# Nanobody design review: glutaredoxin from Desulfomonile tiedjei

Target glutaredoxin sequence: MTYLFTKAGCGKCEWVKSHVDLNSVKDLTVLQLDQENTEALALLAYYECVSLSEKQLPILVSESDEVITGAGHIRKYLESNCKEN

Starting nanobody, numbered sequentially along the chain: QVQLVESGGGLVQAGDSLTLSCAASGRTDIADLMGWFRQHPGKEREFVASIPWGDRRPYYADSVKGRFTISRDDVKNMVYLQMNSLKPEDTAVYYCAALYFYDYYYRGGHDFYWGQGTQVTVSS

Predicted starting complex, target first:
């Protein structure tokens, strides 16, 4: 499972969404931090990224537990992990 | 299916200590993460502390480092939060939470549970 952490009003989050069809990405779960999403916070805590998420979004955690930041790096990762048509 | 029940909240004075407890039931496997979150009046929930199973160390929010200690007892399915040097800013509803990754394909998903919370009020 790949996790993508986002929030409303995040320009870099919207940039990624506008450049990647997230529904085409293999084994992806998108989590929004707004709306008191304690589940998203618990996952961030497991990967020790709570403080990071307060300073920058989006954050991607790969299925190998690698933490990836930066909209360009995240886009590149997502594009390389799409389902085949 | 999993129930988390917090206890130990109450009204204390600044500088006091308090221990919160959380009992987990409904599963026989060990949670991959146990943790505490809190919600201040009129604000969103925030992370307080977490403890993964195994040999990984606990993880703390900056606002509680050095004052709070999280621990777990996997035999009793309990998680604890020792809160020392309490401040009025610690006043919140405290929630226990548990995270379980799927055993066979850990990457295949997770289950997440949280309790109904316990009130901690710290007066000056």
């Amino acid at each position: 499972m790949t996790y993508l952490f986002t929030k409303a009003g995040c320009g870099k989050c919207e940039w990624v969404k506008s450049h990647v069809d997230l529904n085409s990405v293999k084994d992806l779960t998108v989590l929004q931090l707004d709306q008191e999403n304690t589940e998203a916070l618990a996952l961030l805590a497991y990967y020790e990224c709570v403080s990071l998420s307060e300073k920058q979004l989006p954050i991607l955690v790969s299925e190998s537990d690698e933490v990836i930041t930066g909209a360009g790096h995240i886009r590149k990762y997502l594009e390389s992990n799409c389902k085949e048509n | 299916q999993v129930q988390l029940v917090e206890s130990g909240g109450g009204l204390v004075q600044a500088g006091d200590s308090l221990t919160l407890s959380c009992a987990a039931s409904g599963r026989t496997d060990i949670a991959d993460l146990m943790g505490w979150f809190r919600q201040h009046p009129g604000k969103e929930r925030e992370f307080v502390a977490s403890i993964p199973w195994g040999d990984r160390r606990p993880y703390y929010a900056d606002s509680v480092k050095g004052r709070f200690t999280i621990s777990r007892d996997d035999v009793k399915n309990m998680v604890y939060l020792q809160m020392n040097s309490l401040k009025p800013e610690d006043t919140a509803v405290y929630y226990c939470a548990a995270l379980y990754f799927y055993d066979y394909y850990y990457r295949g998903g997770h289950d997440f549970y949280w309790g109904q919370g316990t009130q901690v009020t710290v007066s000056s």

All structures and binding effects described here are computed, and none has been measured.

## Round 1: Phe112→Tyr

In silico, the Phe112→Tyr variant's affinity declines relative to the starting design. In CDR3, Phe112 rests against the target's helical Thr38, Glu39 and Ala42. Tyrosine keeps these contacts and adds a hydrogen bond to Thr38, while the binder's framework Phe37 loses touch with that threonine. The new bond may not repay the cost of fitting a longer, more polar side chain here. The starting design remains the parent sequence.

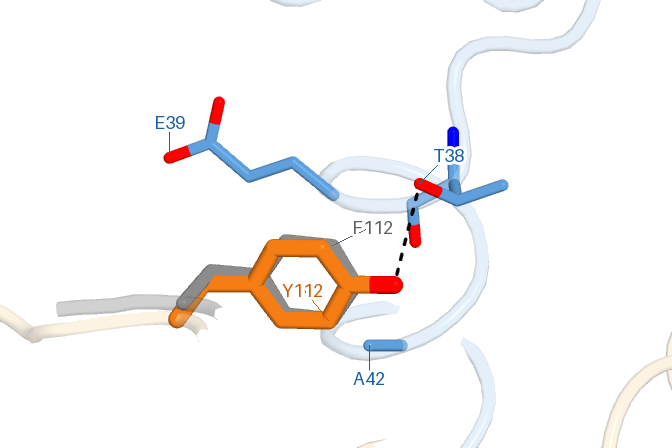
Phe112→Tyr beside target Thr38, Glu39 and Ala42, with the old side chain in gray, the new one in orange and target residues in blue. These views use one predicted model apiece and draw its polar contacts as dashes; a bond that most other predictions lack is treated as absent in the text.

## Round 2: Leu33→Tyr

Carrying Leu33→Tyr, the binder is predicted to attach about as firmly as the parent sequence. Leu33, in CDR1, touches target Tyr46, and the larger tyrosine also reaches Ala42 and Ala45. The binder's Arg56 gains a hydrogen bond to Tyr46 as well. There is evidently room for a ring, but the wider contact brings no clear benefit, and Leu33 stays.

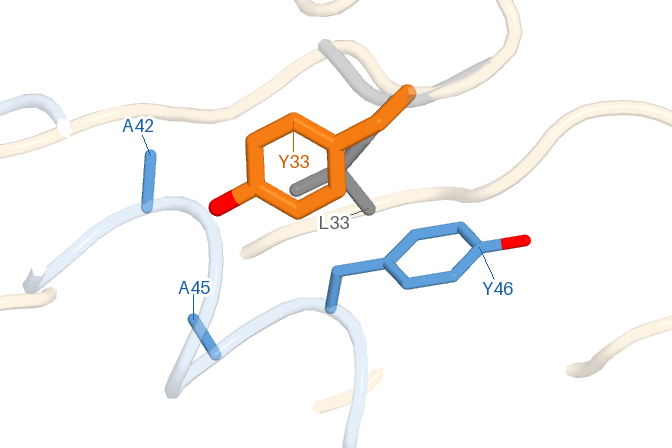
Leu33→Tyr with target Ala42, Ala45 and Tyr46.

## Round 3: Phe112→Val

For the Phe112→Val variant, predicted affinity rises. Valine keeps contact with target Glu39 and Ala42 but gives up Thr38, which the binder's framework Trp114 now meets. Binder Leu33 picks up target Ala45, while binder Phe37 loses Thr38 and Ala42. Taken with round 1, this suggests that a compact hydrophobic residue lets the helix settle against the nanobody better than a ring does. The variant becomes the parent sequence.

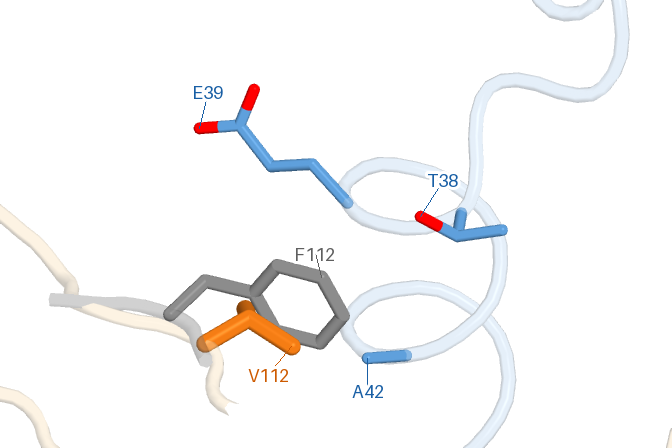
Phe112→Val with target Thr38, Glu39 and Ala42.

## Round 4: Tyr106→Gly

The Tyr106→Gly change is computed to be roughly neutral for binding. In the starting design, this CDR3 tyrosine hydrogen-bonds to target Tyr47 and Asp65, but in the present parent sequence it has no consistent contact, and neither does glycine. That probably explains why removing the whole side chain costs so little. The substitution is not adopted in this round.

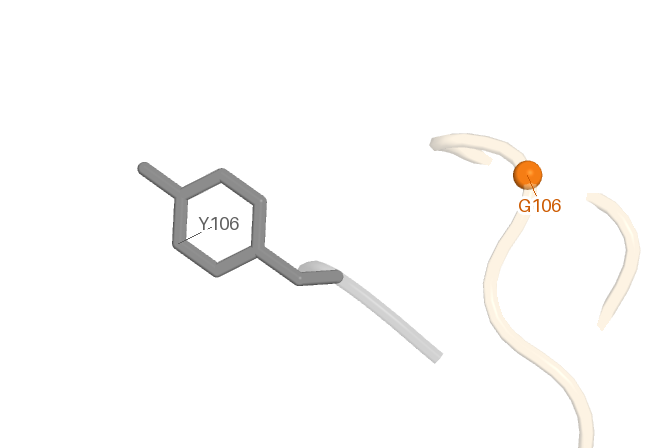
Tyr106→Gly, with the old binder superimposed on the new pose and no target residue near enough to show.

## Round 5: Arg56→Leu

Once Arg56→Leu is introduced, the modelled interaction weakens. From CDR2, Arg56 forms a salt bridge with target Glu48 and a hydrogen bond to the backbone of Tyr46. Leucine is shorter and uncharged, can provide neither, and finds no lasting contact of its own. This acidic edge of the site appears to favor a long, positive hydrogen-bond donor, so Arg56 is retained.

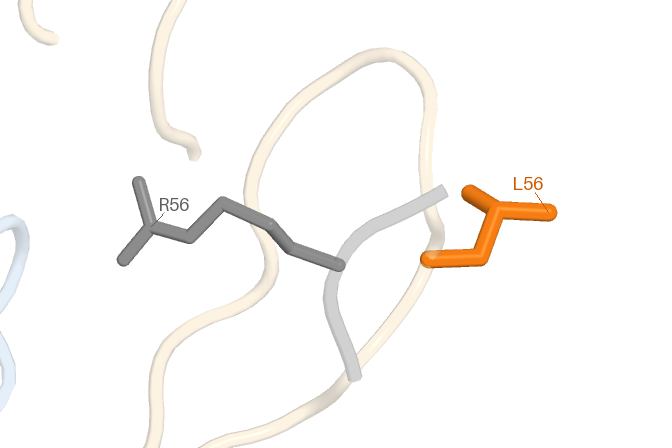
Arg56→Leu, with the old binder overlaid on the new pose and no target residue within drawing range.

## Round 6: Tyr106→His and Arg107→Tyr

If Tyr106→His and Arg107→Tyr are introduced together, the predicted verdict is little change in binding. In the parent sequence, Tyr106 has no steady partner and Arg107 only grazes target Met1. Both new CDR3 residues make backbone hydrogen bonds with Met1. His106 also touches target Tyr46 and hydrogen-bonds to Asp65, while Tyr107 lies against Glu63. These contacts may only offset the cost of ordering the loop and displacing water. Neither substitution is kept.

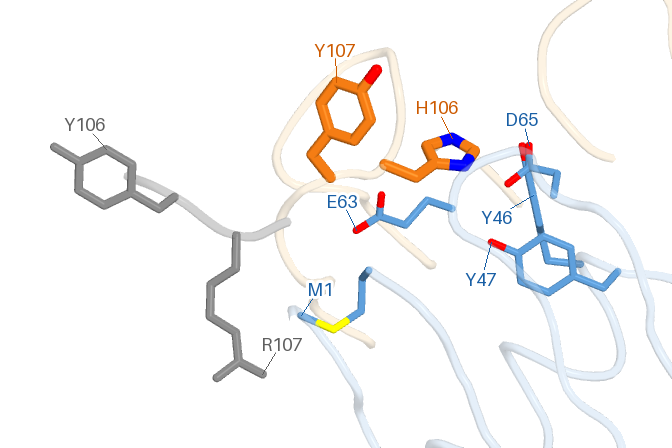
Tyr106→His and Arg107→Tyr with target Met1, Tyr46, Tyr47, Glu63 and Asp65, the old binder laid over the new pose.

## Round 7: Asp32→Tyr and Val112→Phe

In silico, affinity falls below that of the parent sequence when Asp32→Tyr is paired with Val112→Phe. In CDR1, Tyr32 leans on target Tyr46, which the aspartate only brushes. Phe112 regains target Thr38 and binder Trp114 loses it. Binder Phe37 returns to Thr38 and Ala42, and binder Arg45 trades its packing against Thr38 for a hydrogen bond. Reversing round 3 is a plausible cause of the decline, though Tyr32 may contribute. Both substitutions are dropped.

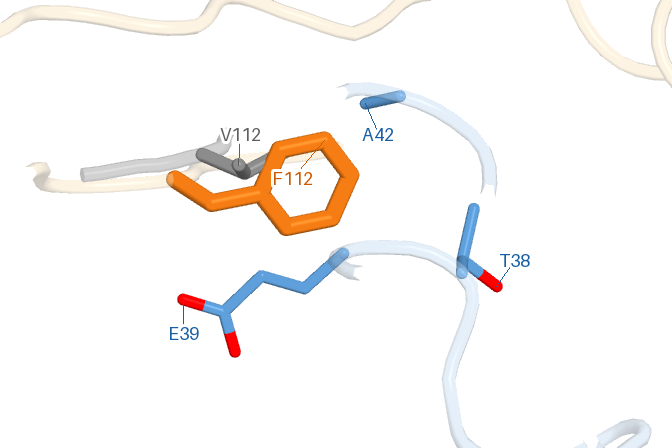
Val112→Phe with target Thr38, Glu39 and Ala42.

## Round 8: Trp53→Ser

With Trp53→Ser, the binder is expected to hold the target more firmly. Neither residue at this CDR2 position makes sustained contact with the target, so the effect appears indirect. Binder Arg56 gains packing and a further hydrogen bond with target Tyr46, binder Arg45 forms a salt bridge with target Glu36, and binder Val112 loses Glu39. Removing the bulky indole may let CDR2 sit more favorably. Ser53 joins Val112 in the parent sequence.

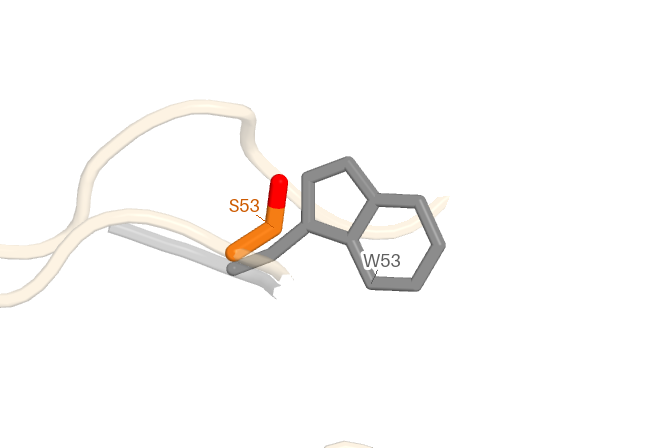
Trp53→Ser, with no target residue close enough to draw.

## Round 9: Arg57→Gly and Tyr106→Gly

For the variant combining Arg57→Gly and Tyr106→Gly, computed affinity rises. Position 57, in CDR2, only skims target Glu48 before and after, and position 106 has no stable contact in either form. Binder Val112 recovers target Glu39, while binder Arg56 loses the extra hydrogen bond to Tyr46. These shifts do not explain the gain. Tyr106→Gly alone is neutral in round 4, which hints at Arg57→Gly, but that test uses an earlier parent sequence and cannot settle the credit. Both glycines are carried forward.

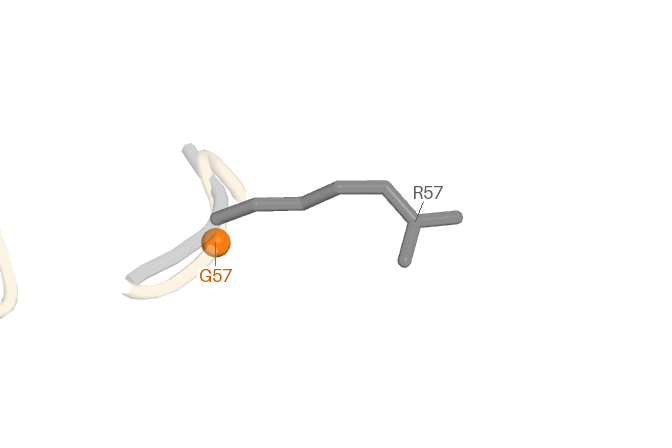
Arg57→Gly, with no target residue near enough to appear.

## Round 10: Leu99→Ser

The Leu99→Ser change is predicted to hurt binding severely. In CDR3, Leu99 nestles against target Leu43 and Tyr46, on the hydrophobic face of the helix. With serine, the complex cannot be modelled reliably, so no new contacts can be assigned. A small polar side chain would probably leave a gap at the center of the interface. The parent sequence keeps Leu99.

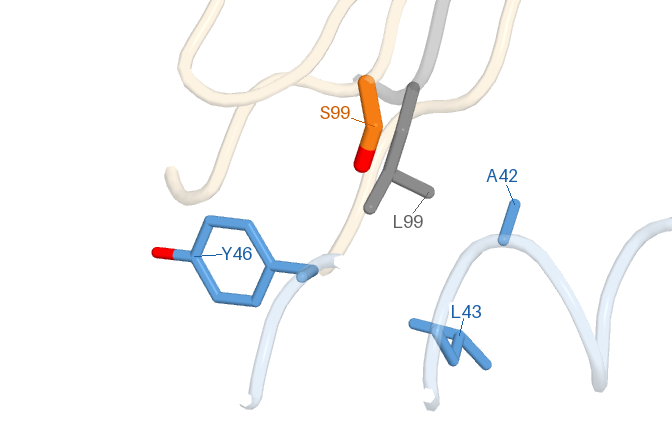
Leu99→Ser with target Ala42, Leu43 and Tyr46.

## Round 11: Asp32→Val

Once Asp32→Val is introduced, the predicted interaction persists essentially unaltered. Valine turns the aspartate's glancing contact with target Tyr46 into proper packing. That ring is already attended by the binder's Leu33, Arg56, Leu99 and Phe101, so one more neighbor may have little to add. Asp32 stays.

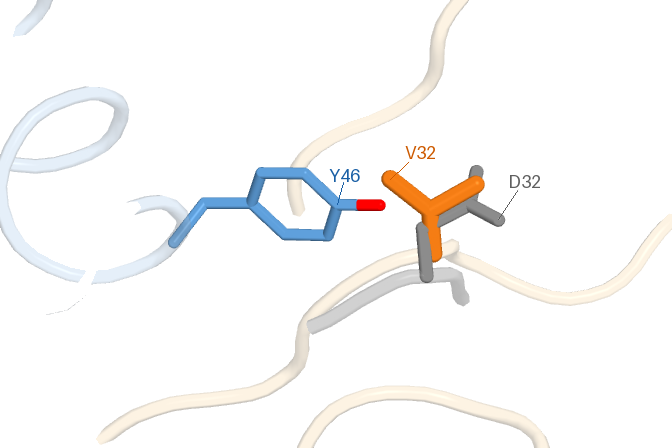
Asp32→Val beside target Tyr46.

## Round 12: Leu99→Met and Phe101→Trp

If Leu99→Met and Phe101→Trp are both introduced, the computed verdict is impaired binding. Met99 keeps the leucine's contacts with target Leu43 and Tyr46 and adds Ala42. Trp101, also in CDR3, keeps the phenylalanine's contacts with target Leu43, Tyr46 and Tyr47, reaches Tyr3 and hydrogen-bonds to Tyr46. Meanwhile, binder Arg56 stops packing against Tyr46. The longer, bulkier pair may crowd a patch that is already well filled, although the loss cannot be assigned to either residue. The parent sequence is unchanged.

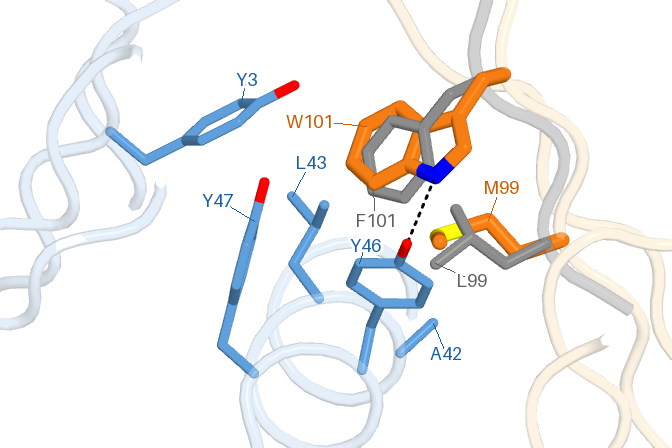
Leu99→Met and Phe101→Trp with target Tyr3, Ala42, Leu43, Tyr46 and Tyr47.

## Round 13: His110→Phe

In silico, the His110→Phe variant's affinity is on par with that of the parent sequence. In CDR3, His110 sits against target Tyr3, Glu39 and Leu43 and hydrogen-bonds to the first two. Phenylalanine keeps the packing without those bonds. Binder Phe37 and Leu99 both gain target Ala42, and Leu99 loses Tyr46. Either ring seems able to fill this space, with hydrophobic burial perhaps compensating for the lost bonds. His110 is retained.

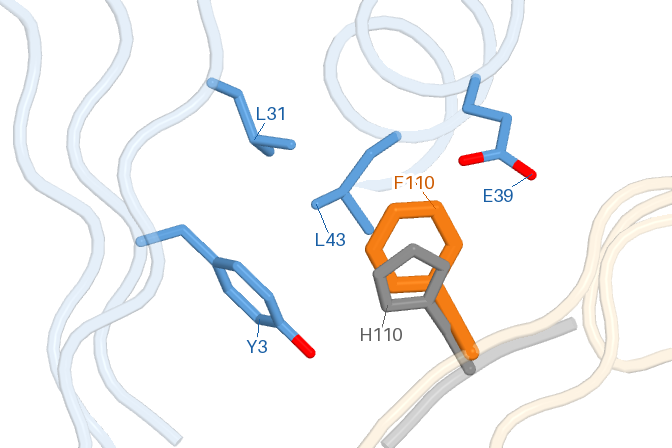
His110→Phe with target Tyr3, Leu31, Glu39 and Leu43.

## Round 14: Tyr59→Asp

Carrying Tyr59→Asp, the binder is expected to attach with about equal firmness. Tyr59, in CDR2, covers target Ala45, Glu48 and Val50 and hydrogen-bonds to the backbone of Glu48, Val50 and Ser51. Aspartate touches only Glu48, bringing like charges together. Binder Glu44 also comes near the similarly charged target Glu36, and binder Arg45 gains contact with target Leu41. The contacts would suggest a loss and do not account for the level result. Tyr59 stays.

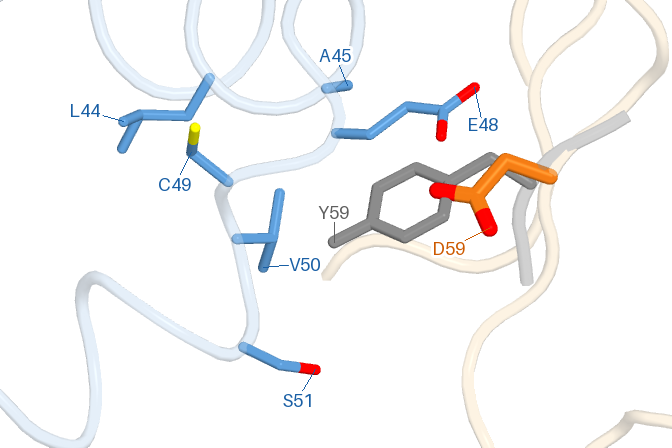
Tyr59→Asp with target Leu44, Ala45, Glu48, Cys49, Val50 and Ser51.

## Round 15: Leu33→Ile

For the Leu33→Ile variant, predicted affinity falls sharply. Leu33 lies against target Ala45 and Tyr46, whereas the isoleucine variant yields no trustworthy bound arrangement. The two residues match in size and hydrophobicity, and the larger tyrosine is tolerated on the starting design in round 2, so shape is the likelier issue. Unlike leucine and tyrosine, isoleucine branches next to the backbone, which may disturb CDR1 or its fit to the helix. Leu33 is kept.

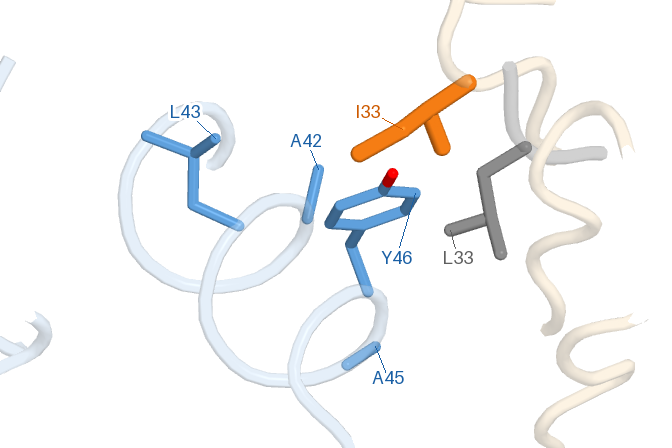
Leu33→Ile with target Ala42, Leu43, Ala45 and Tyr46.

## Round 16: Asp32→Leu

The Asp32→Leu change hurts modelled binding. Leucine presses against target Tyr46, which the aspartate hardly reaches. Valine makes the same contact with a neutral result, so the contacts do not explain the difference. Greater bulk may be unwelcome here, which would also fit the Tyr32 double variant of round 7. The substitution is dropped.

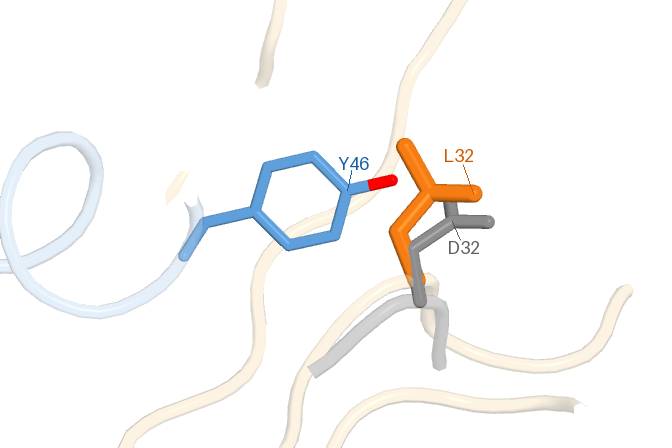
Asp32→Leu beside target Tyr46.

## Round 17: Asp32→Lys and Tyr59→Arg

Once Asp32→Lys and Tyr59→Arg are introduced, the computed interaction stays about as strong as before. Lys32, like the aspartate, only brushes target Tyr46. Arg59 lies against target Glu48 and forms a salt bridge with it, but gives up the tyrosine's backbone hydrogen bonds and its contacts with Ala45 and Val50. With aspartate also tolerated at 59, charge there seems to matter little, though the paired substitutions could mask each other. Neither is adopted.

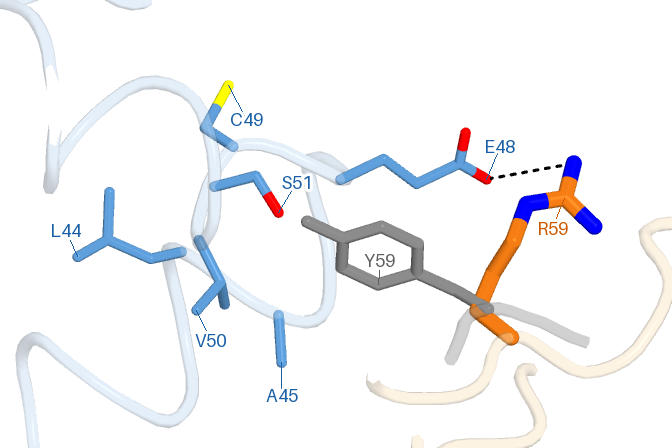
Tyr59→Arg with target Leu44, Ala45, Glu48, Cys49, Val50 and Ser51.

## Round 18: Ala31→Pro

If Ala31→Pro is introduced, the predicted verdict is no appreciable change in binding. Neither residue at this CDR1 position stays in contact with the target. Proline restricts the backbone, and the loop seems to accommodate that without gaining from it. Ala31 remains.

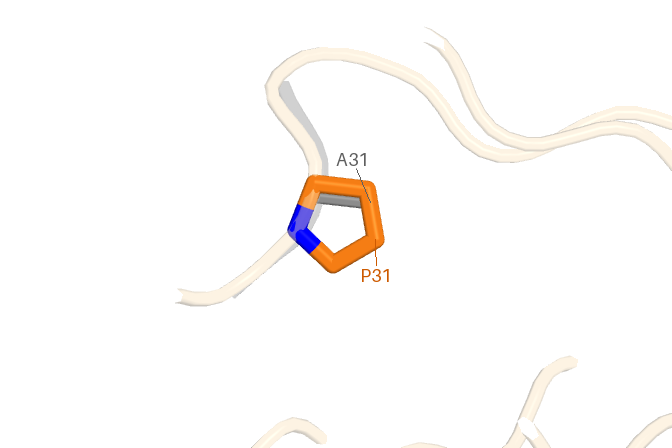
Ala31→Pro, with no target residue close enough to show.

## The best design

The best design is the parent sequence established in round 9, carrying Trp53→Ser, Arg57→Gly, Tyr106→Gly and Phe112→Val. It is predicted to bind far better than the starting nanobody, and its interface is modelled with confidence.

Final sequence: QVQLVESGGGLVQAGDSLTLSCAASGRTDIADLMGWFRQHPGKEREFVASIPSGDRGPYYADSVKGRFTISRDDVKNMVYLQMNSLKPEDTAVYYCAALYFYDYYGRGGHDVYWGQGTQVTVSS

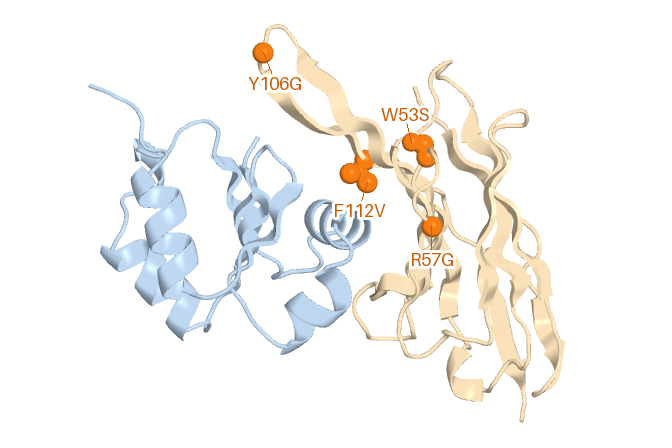
The whole final complex, with the target in pale blue, the binder in pale orange and side chains that differ from the start as orange spheres.

## What this target wants from a binder

The predictions favor a close hydrophobic fit to the target helix running from Thr38 to Tyr47, especially around Leu43, Ala45 and Tyr46. Binder Leu33, Leu99 and Phe101 form the center of that fit. Isoleucine at 33 and serine at 99 are the most damaging substitutions in the models, and the Met99 and Trp101 pair also fares poorly. Binder position 112 does best with compact valine rather than an aromatic ring, leaving target Thr38 to binder Trp114. Framework Phe37 and Phe47 cover target Leu41, Ala45 and Val50, and framework Gln39 hydrogen-bonds to target Glu36, though these positions are untested.

Among the polar contacts, the predictions support keeping binder Arg56, which pairs with target Glu48 and the Tyr46 backbone. Binder position 110 accepts histidine or phenylalanine against target Tyr3, Glu39 and Leu43. Binder position 59 is more permissive than its tyrosine's contacts suggest, and hydrophobic residues at 32 bring no predicted gain.

At the margins, the models favor serine at binder position 53 and glycines at 57 and 106, the latter two as a pair. Every retained substitution makes a side chain smaller, so the predictions favor preserving the core and trimming bulk around it over enlarging residues to collect more contacts.